# Fitting a minibinder to an Arm DNA-binding domain

How can a small protein grip a surface that is part backbone and part hydrocarbon? On this Arm DNA-binding domain-containing protein from Apibacter, a strand offers hydrogen-bonding groups, while a neighbouring helix presents nonpolar side chains. A binder must suit both chemistries at once.

The target: MDSLSLRFIFDRKNEIKNKGKETGLLHIEVRQNKTINRIFISTGIRLKPSEFTSKNGFTCKNHPNATAITAKAHRIPLLFR

The starting 90-residue minibinder: SLEEYFEKLEKEGLISAPSLAKKYGKYKLIIPYPGIVFVVSKKQFKKAKKIYKRLGKKYKKKIKKAKKKGEDTEELNIRFAIEHFNELNQ

Predicted complex (target, then binder):
Amino acid sequence: MDSLSLRFIFDRKNEIKNKGKETGLLHIEVRQNKTINRIFISTGIRLKPSEFTSKNGFTCKNHPNATAITAKAHRIPLLFR
Amino acid sequence: SLEEYFEKLEKEGLISAPSLAKKYGKYKLIIPYPGIVFVVSKKQFKKAKKIYKRLGKKYKKKIKKAKKKGEDTEELNIRFAIEHFNELNQ
């Protein structure tokens, strides 16, 4: 019955471009449909811009542990099911 | 102060504060745990705080016990946020 929309957010503008950091923190936005209420959850994963792709919402690339990082990030959406 | 609060969130990398403040500035933010930010309407702000206090007692004990055992508390914090979010939006 509950309609939730989940998406990964990687904001390169604030931390990297504006503050000169080499990495940005990956977040997940969870929104209940038809409301403005939403929650932003940090994954604890910091990425260089070259390590982020939007494939399947988020897929890590150009990292020795890319598969494990991708899997770690995707565990959080499963907790909402 | 609100500015000090936003500075803390940005320093910890929990939000992109200029973009969130611009987009959600007319709504309230609740930070139940570093790394989790709720955006709620002004109408629901009082309700969200009441739920936070009640569920906080439940999860505070669970999190303290897990920390004492050296266990990772990340999932407990996320489950706290999930239960809070669900109860607010029912």

All structures and effects on binding here come from computation, not experiment. Each mutant is built from the incumbent, the best design so far, and compared with it. Mutations come in pairs, which limits what we can attribute to either one.

## G to Q at position 13, Y to Q at position 24

Should this mutant be expected to gain binding? No, it is predicted to lose binding. In the incumbent, loop residue G13 makes a backbone hydrogen bond to target H27, while helical Y24 hydrogen-bonds to target R38 and lies against R38 and F40. The mutant cannot be placed reliably, so its contacts are unknown, but losing that ring may matter.

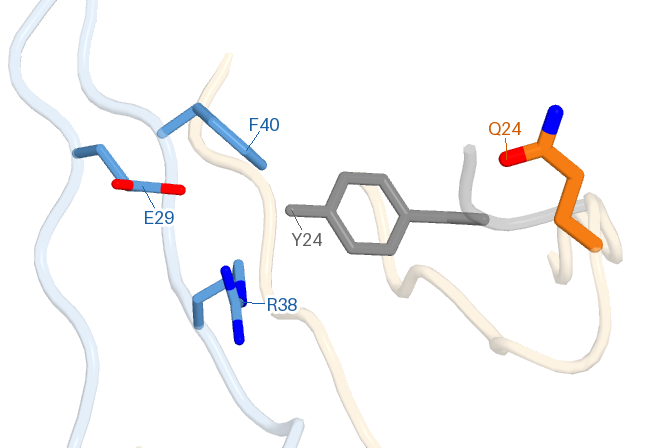
Y to Q at position 24, overlaid on the earlier pose near target E29, R38 and F40, with the old side chain gray, the new orange and target residues blue. Throughout, dashed lines are the polar contacts of just the one model drawn; the description keeps to bonds found in a majority of the models.

## F to E at position 85, L to H at position 88

Suppose you are deciding whether to order this mutant: would it bind better or worse? Worse, by prediction. On the binder's fourth helix, F85 nestles among target residues including L4, R38 and I39, while L88 only grazes target N37. No dependable complex emerges, perhaps because burying a charge in place of a ring is costly.

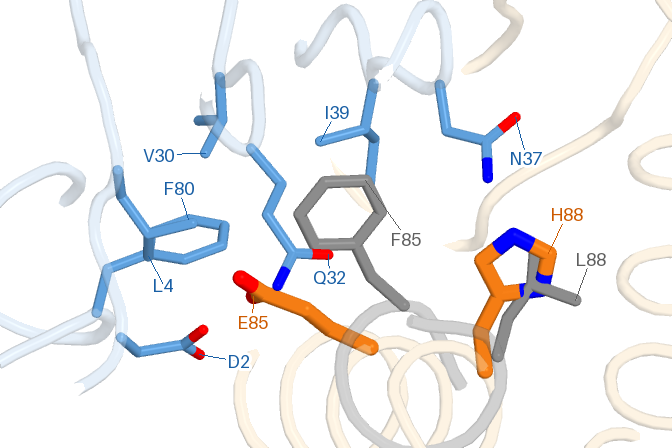
F to E at position 85 and L to H at position 88, overlaid on the earlier pose near target L4, V30 and I39.

## E to Q at position 75, F to Q at position 85

Does this pair sacrifice binding strength? Yes, predicted strength falls. Binder E75, also on the fourth helix, rests against target L79, and F85 again gives way to a polar residue. The mutant's placement is uncertain, but the result hints that even an uncharged polar group suits position 85 poorly.

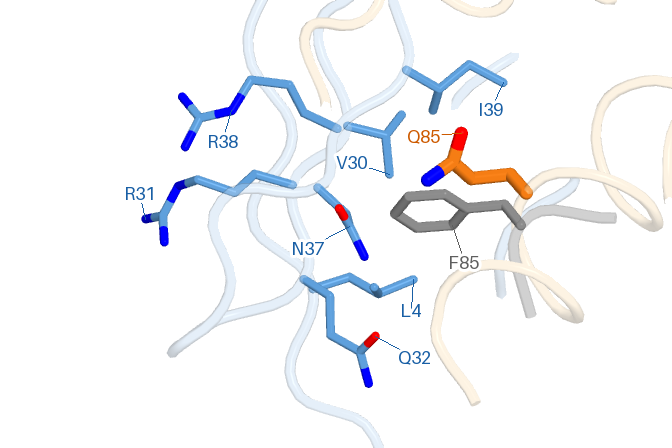
F to Q at position 85, overlaid on the earlier pose near target L4, R38 and I39.

## Y to H at position 24, Q to V at position 44

How do these mutations affect recognition of the target? Modelled recognition suffers. Histidine offers a smaller ring than binder Y24 does to target R38 and F40, and valine cannot reproduce the hydrogen bond from Q44, on the third helix, to target N37. Without a trustworthy structure, both explanations stay tentative.

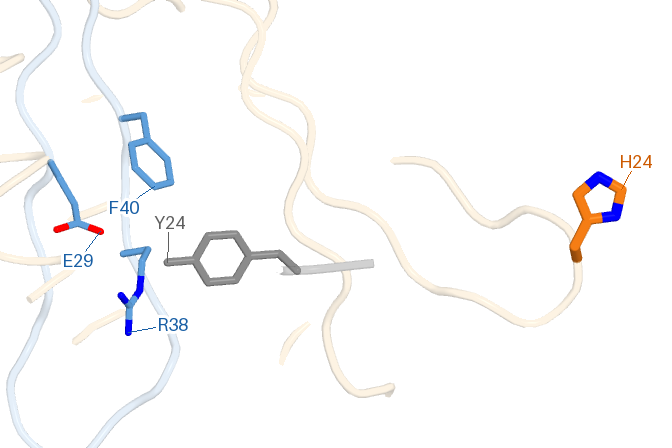
Y to H at position 24, overlaid on the earlier pose near target E29, R38 and F40.

## I to F at position 36, V to Y at position 39

Does this pair bring about stronger binding? No, computed binding weakens. Both positions lie on the binder's second strand: I36 touches target I39, and V39 pairs backbones with target R38 while contacting R38 and F40. The mutant finds no convincing position, so the rings may crowd the paired strands.

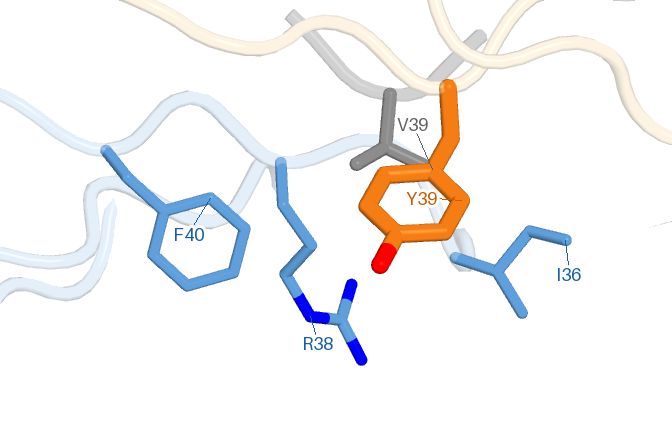
Y replaces V at position 39, near target I36, R38 and F40.

## V to L at position 40, K to L at position 62

Is this mutant predicted to improve on the incumbent? Yes, greatly, and it becomes the new incumbent. Binder V40, on the second strand, only brushes target N37, whereas the longer leucine settles against it. Binder Q44 trades its hydrogen bond to N37 for packing, while Y24 loses its hydrogen bond to target R38 and F85 leaves target Q32. Position 62, on the third helix, has no lasting target contact either way. A closer fit around N37 is plausible, though L62 could contribute indirectly.

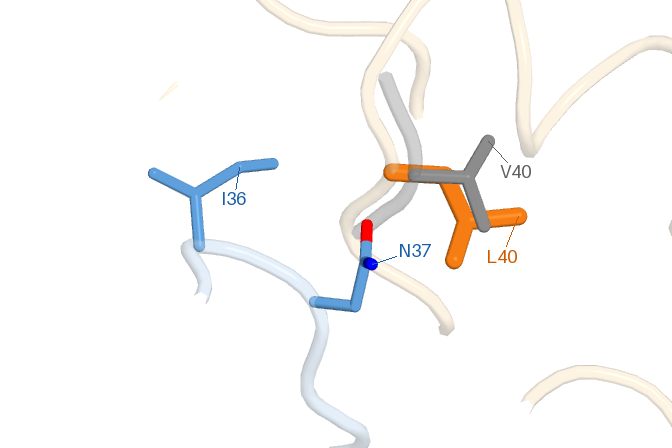
V to L at position 40, near target I36 and N37.

## G to P at position 13, Y to K at position 27

Should we count this as a gain-of-binding mutant? No, it loses predicted binding. Loop residue G13 has no persistent contact in this incumbent, and proline merely skims target L25 and R46. In another binder loop, lysine gives up the contact Y27 makes with target I36, suggesting that the ring covers this nonpolar residue usefully.

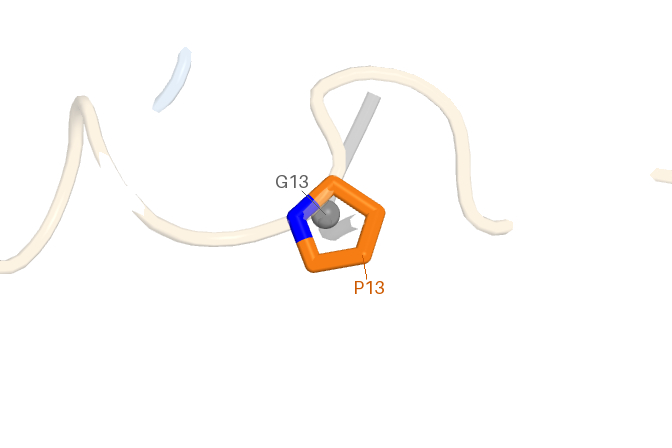
G to P at position 13, with no target residue close enough to draw.

## L to F at position 20, G to S at position 35

Would ordering this mutant get you a better binder or a worse one? A much worse one, the model says. Helical L20 now makes no regular target contact, but loop residue G35 pairs backbones with target S42. The mutant has no reliable placement; this spot may need glycine's tiny size or flexibility.

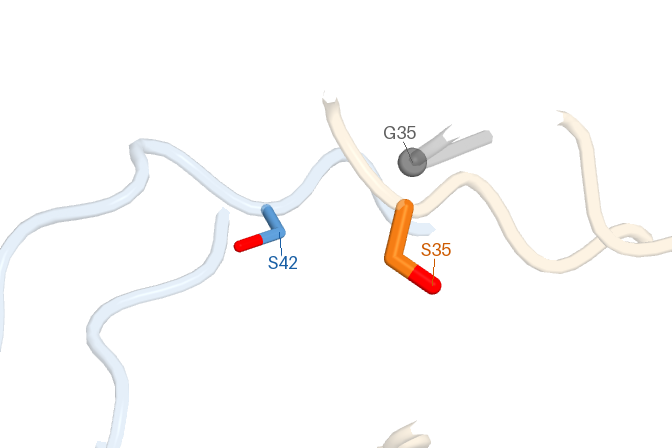
G to S at position 35, near target S42.

## P to Y at position 18, S to I at position 41

Is binding strength sacrificed here? Yes, it is expected to drop. Helical position 18 stays clear of the target. Just past the binder's second strand, I41 keeps serine's backbone hydrogen bond to target N37 but loses its packing on target I36. The binder also shifts, possibly to accommodate the branched side chain.

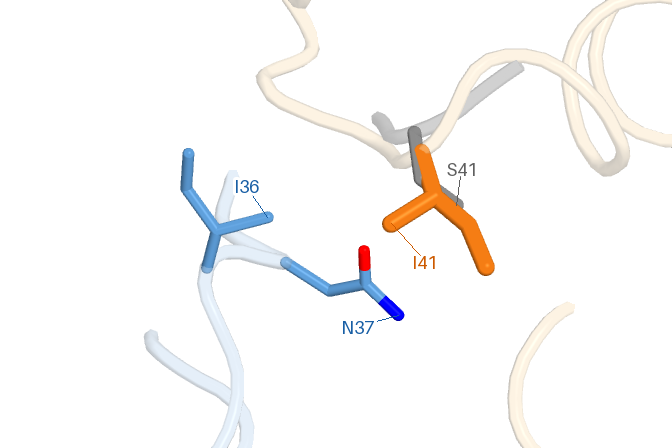
S to I at position 41, near target I36 and N37.

## V to Y at position 37, N to Y at position 89

What do these tyrosines do to recognition? Predicted recognition suffers badly. On the binder's strand, Y37 keeps the backbone bond to target F40 and adds packing there. Near the binder's end, Y89 touches target N37 as well as Q32. However, binder L40 and S41 lose their hold on N37, which may outweigh the additions.

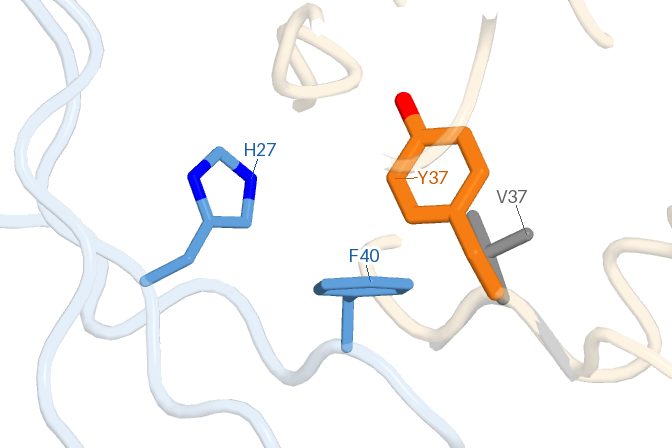
V to Y at position 37, near target H27 and F40.

## V to F at position 39, F to L at position 85

Does stronger binding result from this pair? No, modelled binding weakens. Binder F39 preserves the backbone pairing but stops packing on target R38. Binder F85 reaches target V30, N37, R38 and I39, whereas leucine reaches L4 and I39. Being nonpolar may therefore be insufficient without the right shape.

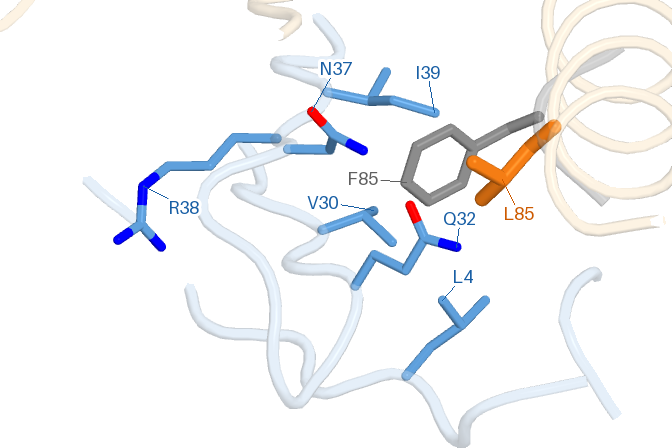
F to L at position 85, near target L4, V30, N37, R38 and I39.

## I to F at position 30, D to S at position 72

Do the predictions rate this mutant an improvement? Yes, and it takes over as incumbent. Neither position 30, on the binder's first strand, nor position 72, in a loop, contacts the target consistently before or after. Contacts do not explain the gain, though an effect on the binder's own fold is conceivable.

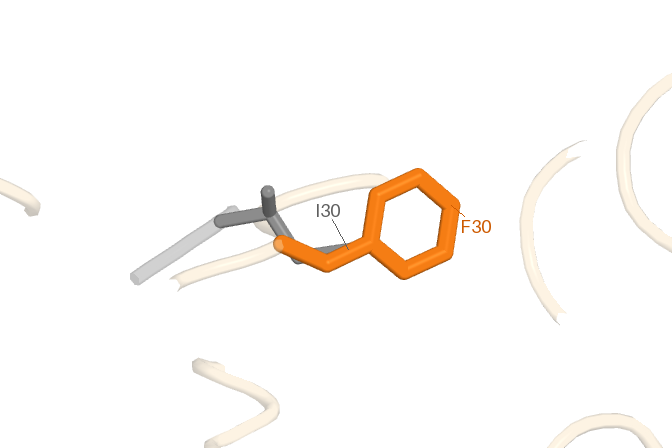
I to F at position 30, with no target residue close enough to draw.

## S to Y at position 41, F to Q at position 85

Is this a mutant that gains binding? No, it shows a large predicted loss. Binder Y41 leans on target I36 but forfeits the backbone bond to N37. Binder Q85 hydrogen-bonds to target Q32 and still touches I39, yet abandons V30, N37 and R38. The new polar bond seems poor compensation.

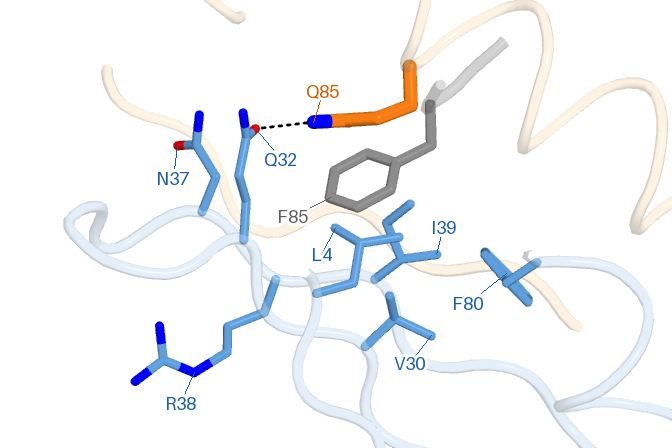
F to Q at position 85, near target V30, Q32, N37, R38 and I39.

## F to S at position 38, S to A at position 41

If you ordered this mutant, should you expect better or worse binding? Far worse. Strand residue F38 covers target I39, which serine hardly reaches. Binder A41 retains the backbone bond to target N37, but L40 and Q44 stop packing there. Uncovering nonpolar I39 is a likely cost.

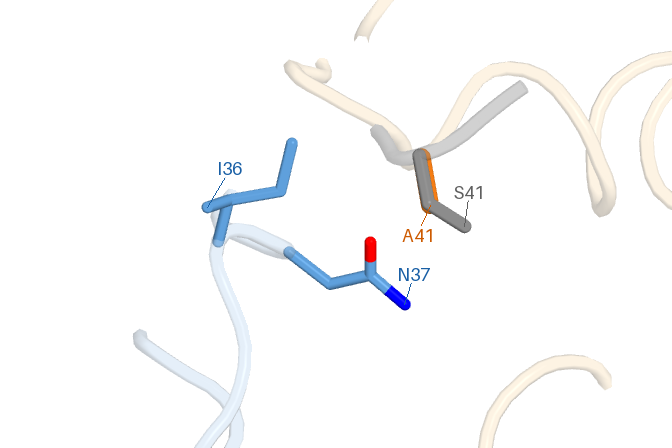
S to A at position 41, near target I36 and N37.

## K to N at position 8, I to F at position 15

Does this pair give up binding strength? No, predicted strength is about the same, and the incumbent stays. Position 8, on the first helix, remains away from the target. Loop residue F15 gains contacts with target H27 and F40 that isoleucine lacks, so extra contact need not bring a net benefit.

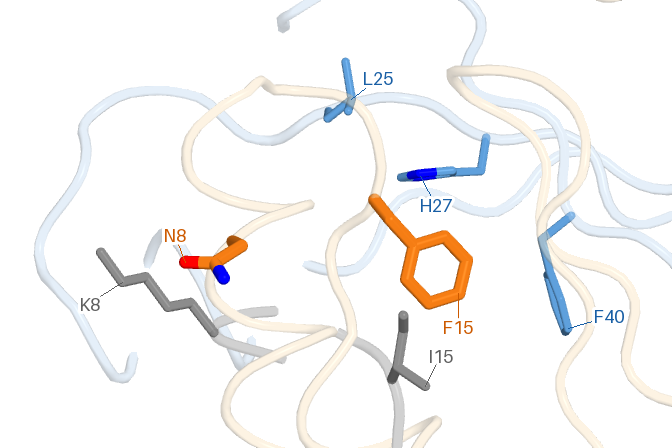
I to F at position 15 and K to N at position 8, with the old binder overlaid on the new pose near target L25, H27 and F40.

## G to L at position 35, V to Q at position 39

How well does this mutant recognise the target? Far less well, by computation. Both original binder residues pair with the target's backbone, G35 at S42 and V39 at R38. No credible complex forms in the model, perhaps because leucine needs more room and glutamine supports a strand less well than valine.

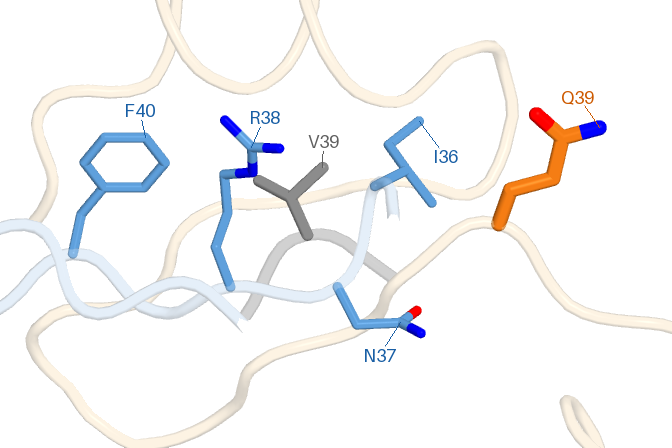
V to Q at position 39, overlaid on the earlier pose near target N37, R38 and F40.

## F to W at position 38, S to Y at position 41

Do these larger rings strengthen binding? No, predicted binding weakens sharply. Binder W38 still lies on target I39, but Y41 again exchanges the backbone bond to target N37 for contact with I36. The binder shifts, suggesting that the added bulk fits poorly.

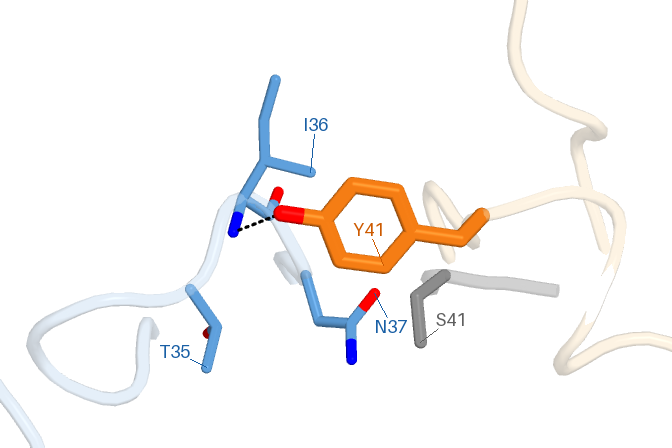
S to Y at position 41, near target T35, I36 and N37.

## L to F at position 20, S to Q at position 41

Is this mutant predicted to surpass the incumbent? No, it is a step backward. Binder F20 newly reaches target F40, and Q41 touches target I36 while keeping the backbone bond to N37. Meanwhile V39 loses its packing on target R38, and Q44 switches from packing on N37 to hydrogen bonding. These rearrangements may offset the gains.

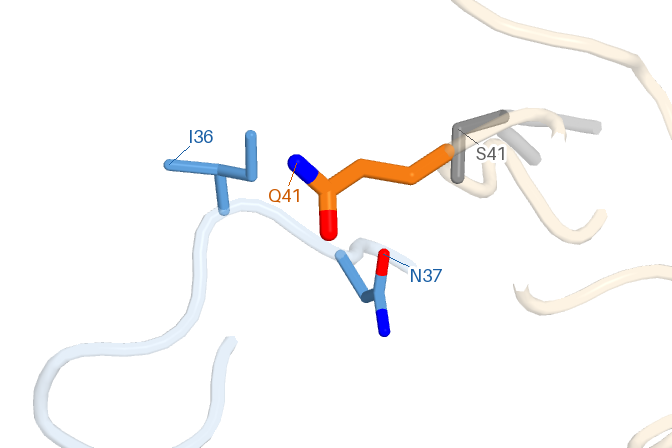
S to Q at position 41, with the old binder overlaid on the new pose near target I36 and N37.

## I to V at position 15, F to V at position 38

Should we expect a gain of binding from these valines? No, the predicted loss is large. Binder position 15 stays off the target. Binder V38 still touches target I39 but presumably covers it less fully than phenylalanine, and Q44 no longer packs on target N37.

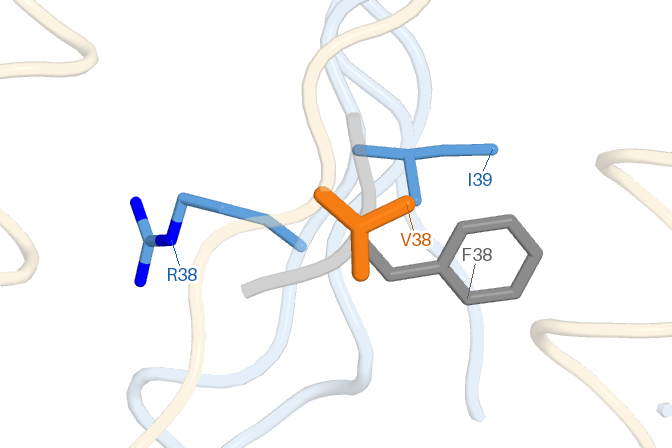
F to V at position 38, near target R38 and I39.

## The final design

The best design carries V to L at position 40, K to L at position 62, I to F at position 30 and D to S at position 72. Its interface is modelled with confidence, and its predicted binding is far better than the start's.

Its sequence: SLEEYFEKLEKEGLISAPSLAKKYGKYKLFIPYPGIVFVLSKKQFKKAKKIYKRLGKKYKKLIKKAKKKGESTEELNIRFAIEHFNELNQ

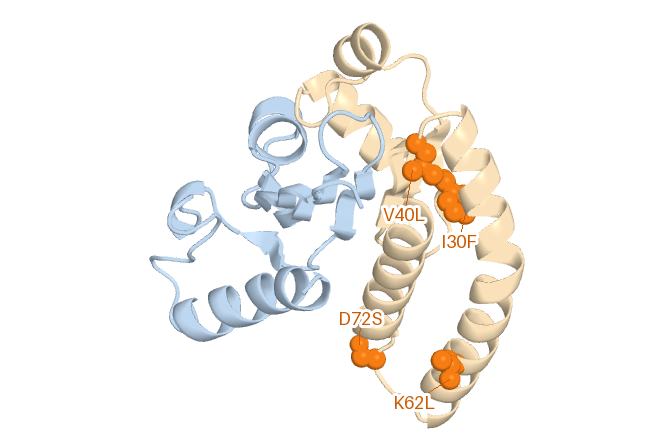
The final complex, with the target pale blue, the binder pale orange and side chains that differ from the start as orange spheres.

## What this target wants

The predictions favor a binder strand that pairs with the target's backbone: binder G35 with target S42, V37 with F40 and V39 with R38, followed by the bond from S41 to N37. They favor keeping glycine at 35, compact valines at 37 and 39, and serine at 41, although paired mutations leave each preference an inference.

Around that strand, they favor well-fitted packing. Binder F38 covers target I39, L40 and Q44 meet target N37, and Y24 and Y27 rest on target I36. From the fourth helix, I78 and I82 supply nonpolar contacts to target I41, I76, L79 and F80, while F85 spans target V30, N37, R38 and I39.

They argue against polar or smaller replacements for binder F38 and F85, and against added bulk at 35 through 39 or at 41. New contacts at the margins are not favored when they come at the expense of the fit around target N37.